Changes to a nanobody against the HicA toxin

The target was HicA from Actinomycetes, the toxin of a toxin-antitoxin pair. The site addressed by the nanobody combined a helical surface with nearby strand residues and a loop.

Target sequence: MGQPHLSSHHRRTLQKILDHPVSHNIEWHDVLSLLAEVGTVDERHDGKIRLAIGSASEVIEIPVTKDLDTETVVQLRRILTQAGYGKS

Starting nanobody: EVQLLESGGGLVQPGGSLRLSCAASGFSIRIYSMSWVRQAPGKGPEWVSGILGFEGDTYYADSVKGRFTISRDNSKNTLYLQMNSLRAEDTAVYYCARVLGRYLDDFNNMDYRGQGTLVTVSS

Structure prediction before any mutation:
């Protein structure tokens, strides 16, 4: 059976998250679209966001700006890698 | 728990105006993109308008440009649709929807919608 399919847009977003050094031009809108394809995003009542991809989960701060800060990108890389998306 | 609750629909004469509201709970409207979608009786859904999260850029279907204005109040967690110069063809149930990503008119990116509010424009 084939692997889950990611669109070209989702693959580009994933590549940006995985690239070193950390990119400062990764937008929340694009990340939301990717995360909806591979997992779930839930806002907690304390204002934080829970991400779940497969059996991996992560809690991040609600973004202040559309471009994600370094800490959030590192957290995204970690959960995506844990879920098996870490190598092209 | 994510909920979206539309209100403000009703019966209006052609040329009239209505303002629809969509009260959101369970998430911050500030960081999500939102759309209005309508469905006329016997027809499929039609995207009407959308607003991007954060920057708040707005977009409209050609059929409503110049007559409808989407807006939001982040402090009230509420989305609005001001509808002016209403026509019979605007008769539909109007839904607000939360959009994942920036493609506001792609129904596959809408993960939640409300129950809808009926707008009837009768001559």
């Amino acid at each position: 059976m084939g692997q889950p399919h990611l669109s070209s847009h989702h693959r580009r977003t994933l590549q940006k998250i995985l690239d070193h050094p950390v990119s400062h031009n990764i937008e929340w809108h694009d990340v939301l679209s990717l995360l909806a394809e591979v997992g779930t995003v839930d806002e907690r009542h304390d204002g934080k966001i829970r991400l779940a991809i497969g059996s991996a989960s992560e809690v991040i701060e609600i973004p202040v700006t559309k471009d994600l800060d370094t800490e959030t990108v590192v957290q995204l890389r970690r959960i995506l890698t844990q879920a098996g998306y870490g190598k092209s | 728990e994510v909920q979206l609750l539309e209100s403000g629909g009703g019966l209006v004469q052609p040329g009239g105006s209505l303002r629809l509201s969509c009260a959101a709970s369970g998430f911050s409207i500030r960081i999500y993109s939102m759309s209005w979608v309508r469905q006329a009786p016997g027809k499929g859904p039609e995207w009407v308008s959308g607003i991007l999260g954060f920057e708040g850029d707005t977009y409209y279907a050609d059929s409503v440009k110049g007559r409808f204005t989407i807006s939001r109040d982040n402090s009230k967690n509420t989305l609005y649709l001001q509808m002016n110069s209403l026509r019979a063809e605007d008769t539909a149930v109007y839904y607000c929807a939360r959009v994942l990503g920036r493609y506001l008119d792609d129904f596959n990116n809408m993960d939640y919608r409300g129950q809808g509010t009926l707008v009837t424009v009768s001559s």

Every structure here was predicted, and every binding outcome was inferred from those structures, with nothing measured. Numbering runs sequentially along each chain, without an antibody scheme.

In the starting nanobody's first binding loop, CDR1, Phe27 lay against target Glu43, Arg30 hydrogen-bonded to the backbone of target Pro63 and Val64, Ile31 met target Trp28 and Ile62, and Tyr32 rested on target Leu32. In CDR2, Phe54 contacted target Trp28 and the Pro63 to Lys66 loop, while Gly53 and Glu55 hydrogen-bonded to target His29. In CDR3, Leu100 covered target Leu32 and Ala36, Arg102 met target Glu27 and His29, and Tyr103 touched target His9. Each variant was made from the best design so far and compared with it.

1. Changing phenylalanine 27 to arginine, isoleucine 31 to asparagine and arginine 102 to histidine was predicted to weaken binding greatly. No reliable pose emerged, so only the old contacts offered clues. Asparagine probably suited target Trp28 and Ile62 less than a nonpolar side chain, and a short, mostly neutral histidine was unlikely to keep the salt bridge to target Glu27.

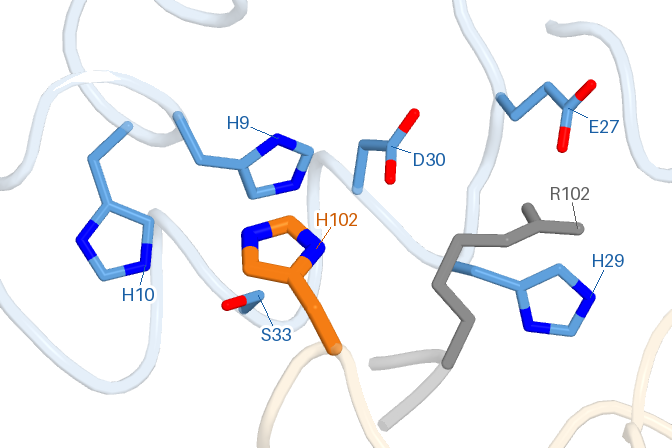
Arginine 102 to histidine, overlaid on the earlier pose, with the old side chain gray, the new one orange and target residues, including Glu27 and His29, blue. These views use one predicted model apiece and draw its polar contacts as dashes; some don't hold up in repeat predictions, and the text doesn't count them.

2. With serine 33 to lysine, phenylalanine 54 to histidine and arginine 102 to lysine, the variant was predicted to bind much more weakly. Its placement was uncertain. Histidine offered less hydrophobic surface to target Trp28 and the loop, and Lys33 may have crowded target His29, which serine had only grazed.

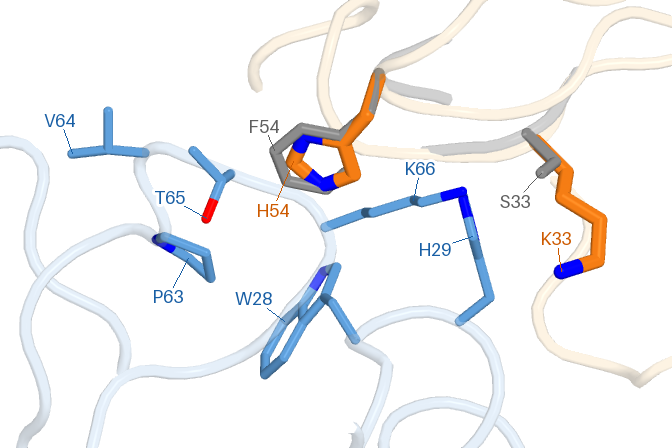
Phenylalanine 54 to histidine and serine 33 to lysine, overlaid near target Trp28 and His29.

3. Serine 28 to tyrosine, arginine 30 to tyrosine and phenylalanine 54 to isoleucine were expected to hurt badly. There was no dependable structure, but the changes removed both the arginine that bonded to the target loop and the flat ring lying against it, possibly loosening that region.

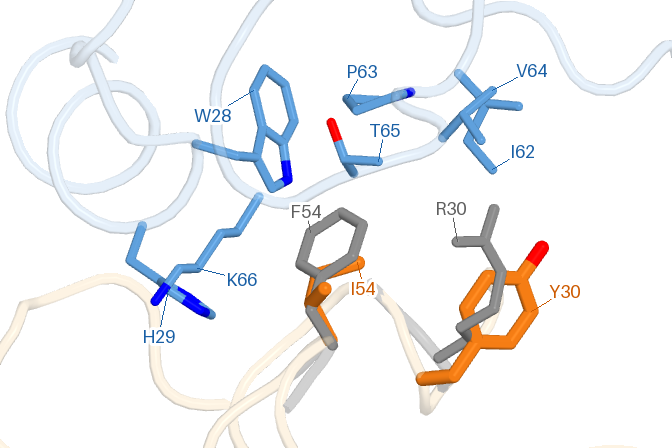
Phenylalanine 54 to isoleucine and arginine 30 to tyrosine, overlaid near target Trp28, Pro63 and Val64.

4. The variant carrying phenylalanine 54 to isoleucine, glutamate 55 to aspartate and phenylalanine 107 to tyrosine was predicted to bind more weakly. Its pose was unresolved. Since Phe107 had made no stable contact, likelier causes were the lost ring at 54 or a shorter acid failing to reach target His29.

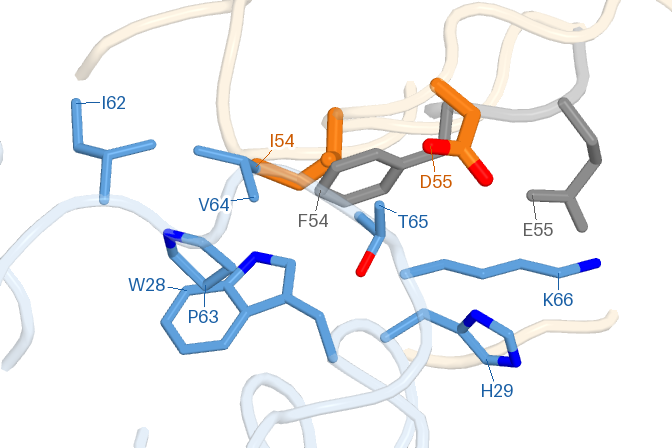
Phenylalanine 54 to isoleucine and glutamate 55 to aspartate, near target Trp28, His29 and Lys66.

5. Much weaker binding was predicted for tyrosine 32 to phenylalanine, leucine 100 to aspartate and glycine 101 to glutamate. The complex could not be modelled reliably. Two acids near nonpolar target Leu32 and Ala36 were a plausible cause, since burying charge without a partner is costly.

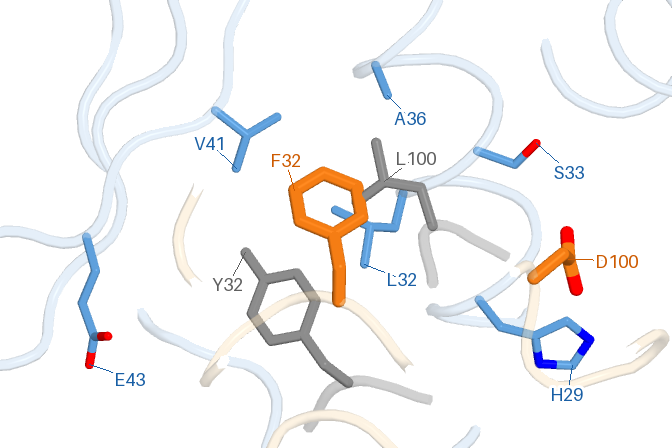
Tyrosine 32 to phenylalanine and leucine 100 to aspartate, near target Leu32 and Ala36.

6. Glycine 26 to lysine, serine 28 to aspartate and arginine 30 to threonine were expected to hurt considerably. No clear pose was found. Asp28 may have been repelled by target Glu43, and threonine was probably too short for the bonds to target Pro63 and Val64.

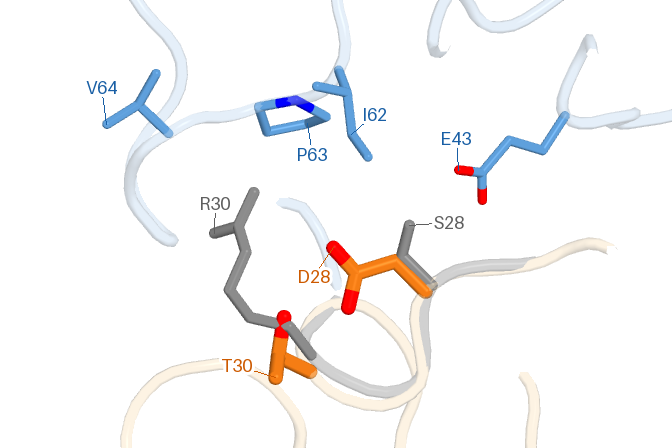
Arginine 30 to threonine and serine 28 to aspartate, overlaid near target Glu43, Pro63 and Val64.

7. Combining phenylalanine 54 to isoleucine, glutamate 55 to serine and glycine 101 to serine gave far weaker predicted binding. The new contacts were uncertain. Besides losing the ring and the acid that bonded to target His29, the variant added a side chain where glycine had skimmed the target helix, perhaps with little room.

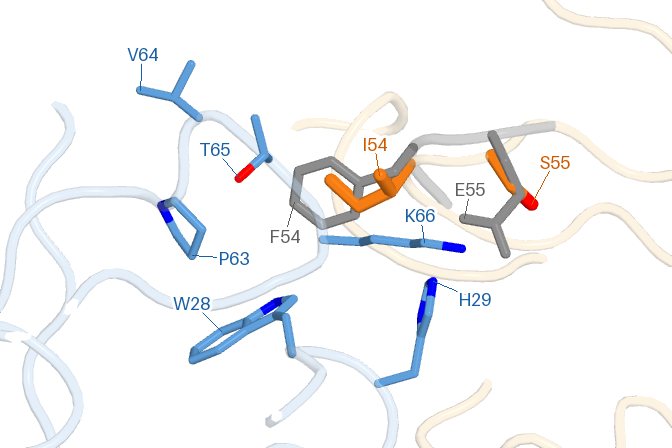
Phenylalanine 54 to isoleucine and glutamate 55 to serine, overlaid near target Trp28, His29 and Lys66.

8. With leucine 52 to threonine, glycine 53 to serine and tyrosine 103 to phenylalanine, the nanobody was predicted to bind much more tightly. None of the new residues held a stable contact. Target His29 lost its bonds to nanobody positions 53 and 55 but gained a backbone bond to Gly101, and Glu55 settled against target Lys66. Contacts with target His9, Glu27 and Ala36 were lost. This suggested a shifted fit without explaining the gain. All three changes were carried forward.

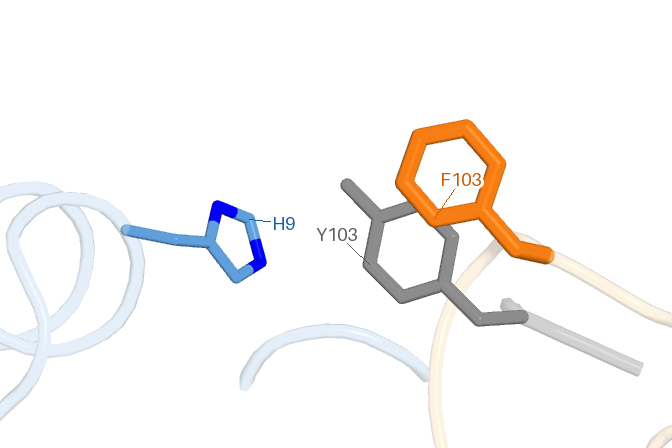
Tyrosine 103 to phenylalanine, near target His9.

9. Serine 28 to threonine, isoleucine 29 to phenylalanine and phenylalanine 103 to tyrosine were expected to hurt. Thr28 kept serine's hydrogen bonds to target Glu43 and added contact with target Ile62, Tyr103 brushed target His9, and position 29 stayed out of steady contact. Although Arg102 regained target Glu27, Phe54 lost target Trp28 and Pro63, and Arg30 lost target Val64. Those losses may have outweighed the gains.

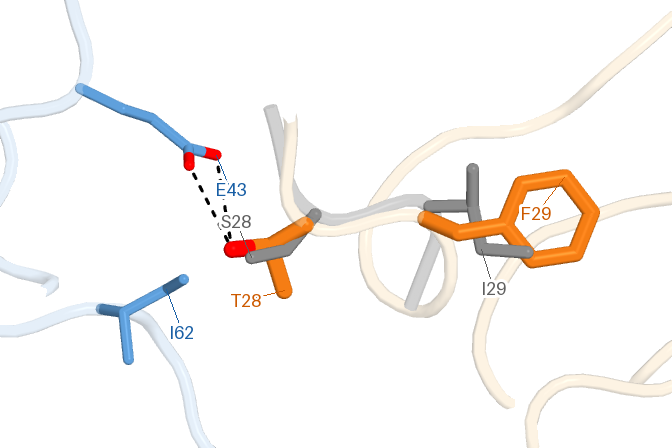
Serine 28 to threonine and isoleucine 29 to phenylalanine, near target Glu43 and Ile62.

10. Predicted binding fell sharply with glycine 26 to aspartate, phenylalanine 27 to lysine and tyrosine 32 to phenylalanine. No trustworthy pose resulted. Positions 26 and 27 had only grazed target Glu43, and phenylalanine could in principle still cover target Leu32, so the old contacts explained little. The new charges may have reshaped CDR1.

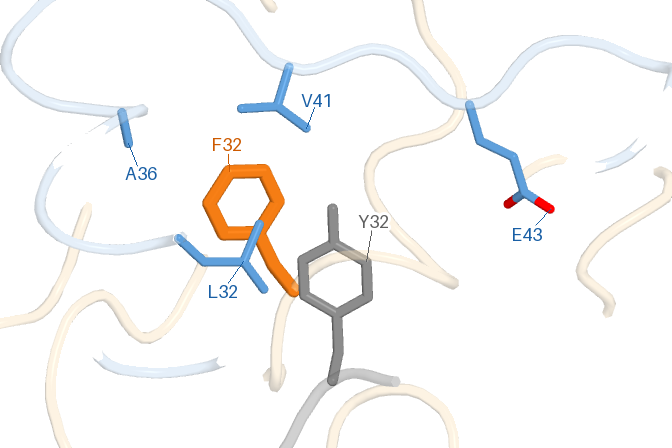
Tyrosine 32 to phenylalanine, near target Leu32 and Glu43.

11. After glycine 26 to leucine, tyrosine 32 to serine and phenylalanine 54 to histidine, the variant was predicted to bind far more weakly. It could not be placed with confidence. Smaller, more polar side chains at 32 and 54 probably covered target Leu32 and Trp28 poorly.

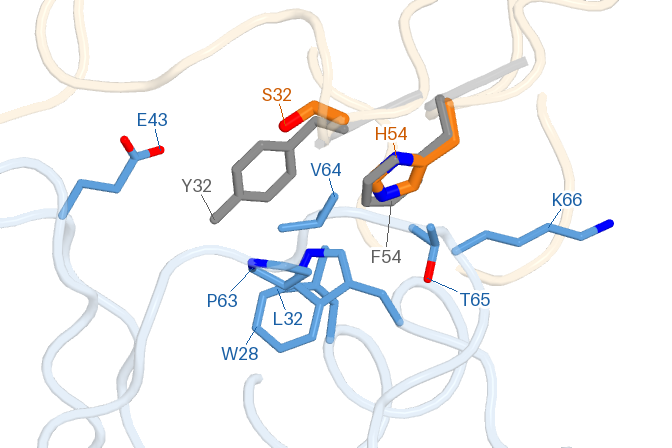
Phenylalanine 54 to histidine and tyrosine 32 to serine, overlaid near target Trp28 and Leu32.

12. Serine 28 to threonine, phenylalanine 103 to tyrosine and asparagine 108 to arginine were expected to help, and this became the best design so far. Threonine kept both bonds to target Glu43 and reached target Ile62, presumably through its extra methyl group. Positions 103 and 108 had no stable contact before or after. Variant 9 shared two of these changes, so the difference lay in gaining Arg108, keeping Ile29, or both.

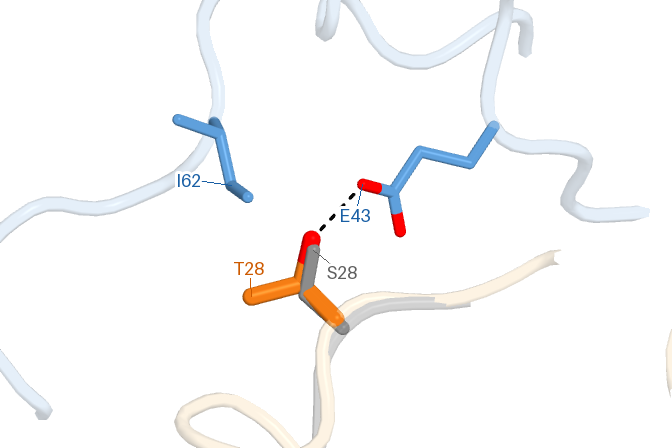
Serine 28 to threonine, near target Glu43 and Ile62.

13. Phenylalanine 27 to arginine, phenylalanine 54 to tyrosine and arginine 102 to threonine were predicted to weaken binding severely. The pose was indeterminate. Arg102 by then lay against target His29 and formed a salt bridge with target Asp30, which threonine could not replace. The added hydroxyl at 54 may also have fitted poorly.

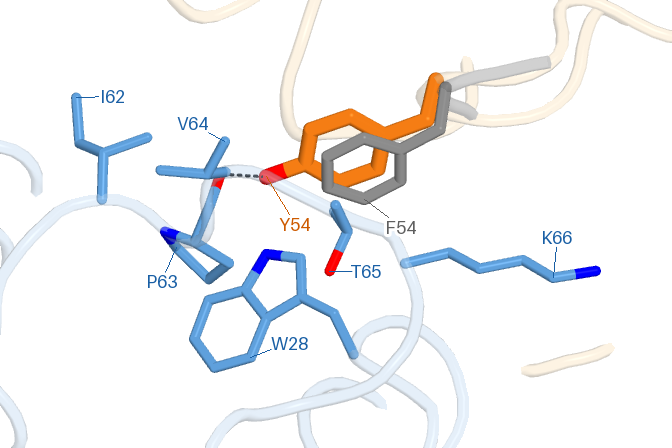
Phenylalanine 54 to tyrosine, near target Trp28 and Ile62 through Lys66.

14. The variant with threonine 28 to serine, serine 53 to glycine and glycine 101 to serine was predicted to bind much more weakly. Ser28 held target Glu43 but lost target Ile62, and Arg30 lost its bond to target Val64. Positions 53 and 101 still only brushed target His29. These small differences hardly explained so large a drop, though swapping glycines in and out may have altered the loops' preferred shapes.

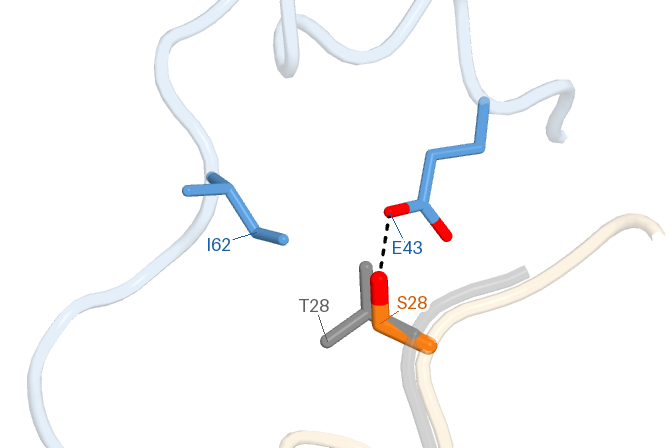
Threonine 28 to serine, near target Glu43 and Ile62.

15. Together, threonine 28 to serine, phenylalanine 54 to isoleucine and glutamate 55 to glycine were expected to hurt greatly. No convincing complex emerged. Glu55 had been forming a salt bridge with target Lys66, so removing it along with the neighboring ring probably loosened CDR2 from the target loop.

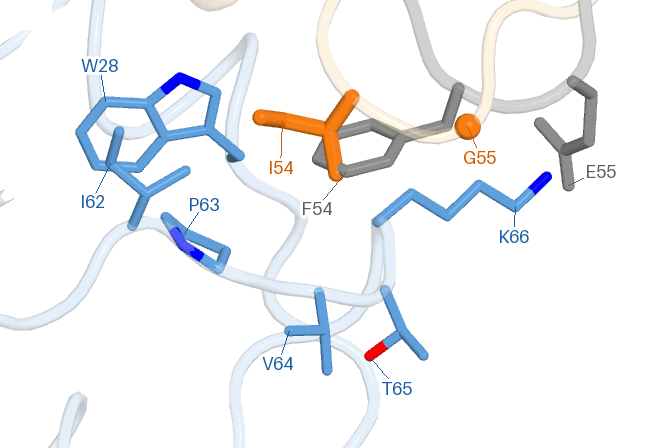
Phenylalanine 54 to isoleucine and glutamate 55 to glycine, near target Trp28 and Lys66.

16. Far weaker binding was predicted for tyrosine 32 to methionine, phenylalanine 54 to aspartate and glycine 101 to serine. The geometry remained uncertain, but a small, charged aspartate seemed a poor substitute for a ring beside target Trp28, Pro63 and Val64, and methionine lacked tyrosine's rigid face for target Leu32.

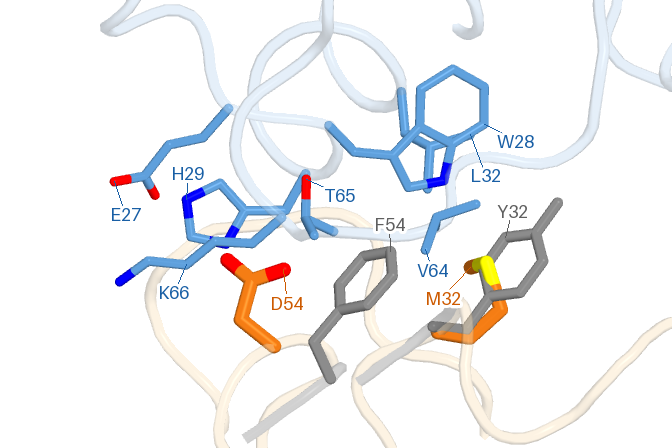
Phenylalanine 54 to aspartate and tyrosine 32 to methionine, overlaid near target Trp28 and Leu32.

17. With isoleucine 29 to phenylalanine, arginine 30 to methionine and threonine 52 to leucine, the variant was predicted to bind more tightly and became the best design so far. Leu52 lay against target His29, which threonine had not held, while Phe29 made no lasting contact. Met30 gave up arginine's bonds to target Pro63 and Val64, and Glu55 lost target Lys66. In return, Ile31 reached target Pro63, Leu100 regained target Ala36, and Tyr32 hydrogen-bonded to target Glu43. Better nonpolar packing may have outweighed the polar losses, though no single change could be credited.

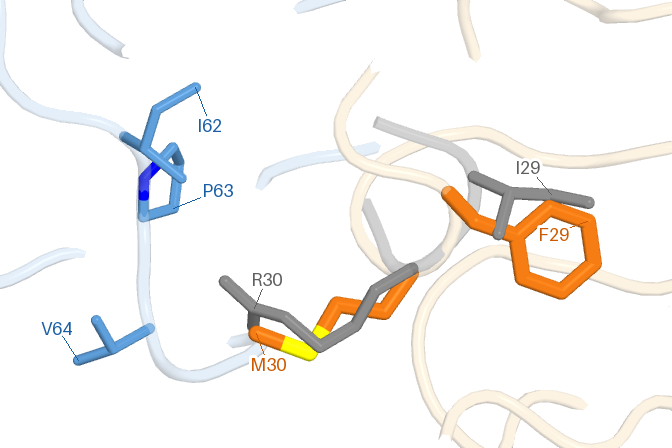
Arginine 30 to methionine and isoleucine 29 to phenylalanine, near target Ile62, Pro63 and Val64.

18. Phenylalanine 27 to asparagine, methionine 30 to tyrosine and tyrosine 103 to leucine were expected to hurt badly. Tyr103 had by then been hydrogen-bonding to target His9 and resting against target His9, His10 and Ser33, and leucine kept none of this. Asn27 made only glancing contacts, target Glu43 lost its bonds to nanobody Tyr32 and the Thr28 backbone, and Arg102 lost its bond to target Ser33. New contacts from Tyr30 to target Ile62 and Pro63, and from Ser53 to target His29, apparently did not compensate.

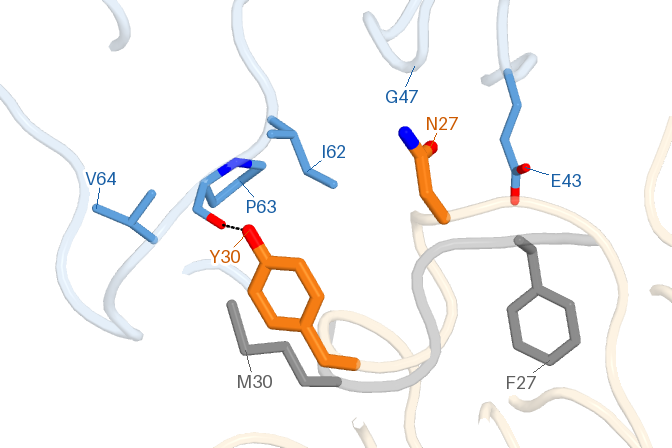
Methionine 30 to tyrosine and phenylalanine 27 to asparagine, near target Glu43, Ile62 and Pro63.

19. Changing threonine 28 to asparagine, leucine 100 to tyrosine and tyrosine 103 to leucine gave much weaker predicted binding. No reliable pose was available. Tyrosine may have been too bulky against target Leu32 and Ala36, leucine's side chain could not hydrogen-bond to target His9, and asparagine may have disturbed the pairing with target Glu43.

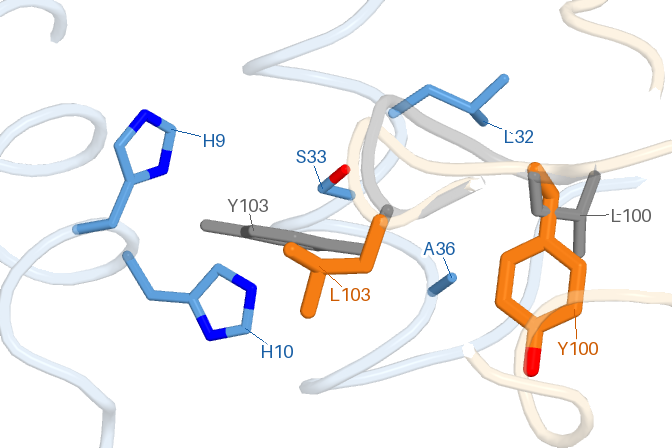
Leucine 100 to tyrosine and tyrosine 103 to leucine, overlaid near target His9, Leu32 and Ala36.

The best design overall was variant 17, which built on variants 8 and 12. It had a confidently modelled interface and was predicted to bind much more tightly than the start. Positions 52 and 103 had reverted, leaving Thr28, Phe29, Met30, Ser53 and Arg108 as the differences.

Final nanobody: EVQLLESGGGLVQPGGSLRLSCAASGFTFMIYSMSWVRQAPGKGPEWVSGILSFEGDTYYADSVKGRFTISRDNSKNTLYLQMNSLRAEDTAVYYCARVLGRYLDDFRNMDYRGQGTLVTVSS

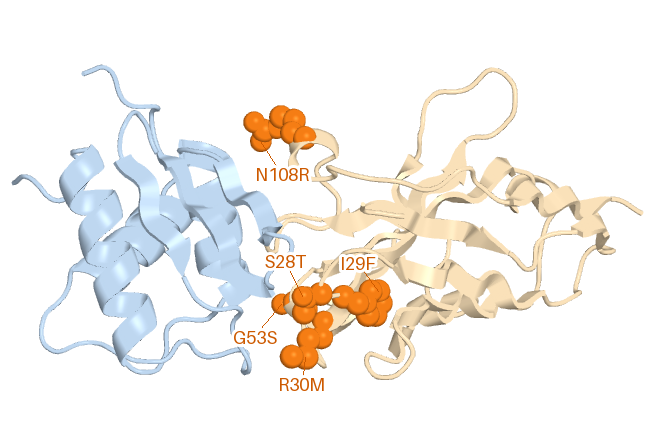
The final complex, with the target pale blue, the nanobody pale orange and side chains differing from the start as orange spheres.

For this target, the predictions favored a binder with a nonpolar center: phenylalanine at 54 against target Trp28 and the Pro63 to Lys66 loop, isoleucine at 31 against target Ile62 and Pro63, and leucine at 100 against target Leu32 and Ala36. Around it they favored side chains that both packed and made polar bonds: threonine at 28 and tyrosine at 32 for target Glu43, arginine at 102 for target His29 and Asp30, and tyrosine at 103 for target His9. Positions 30, 52 and 103 depended on context, since each held different residues in improved designs.

The predictions argued against replacing the nanobody's Phe54, Tyr32 or Arg102, putting charge or extra bulk at 100, giving Gly26 or Gly101 a side chain, or making position 27 polar. Every such variant was expected to bind more weakly, although each carried other changes that may have shared the blame.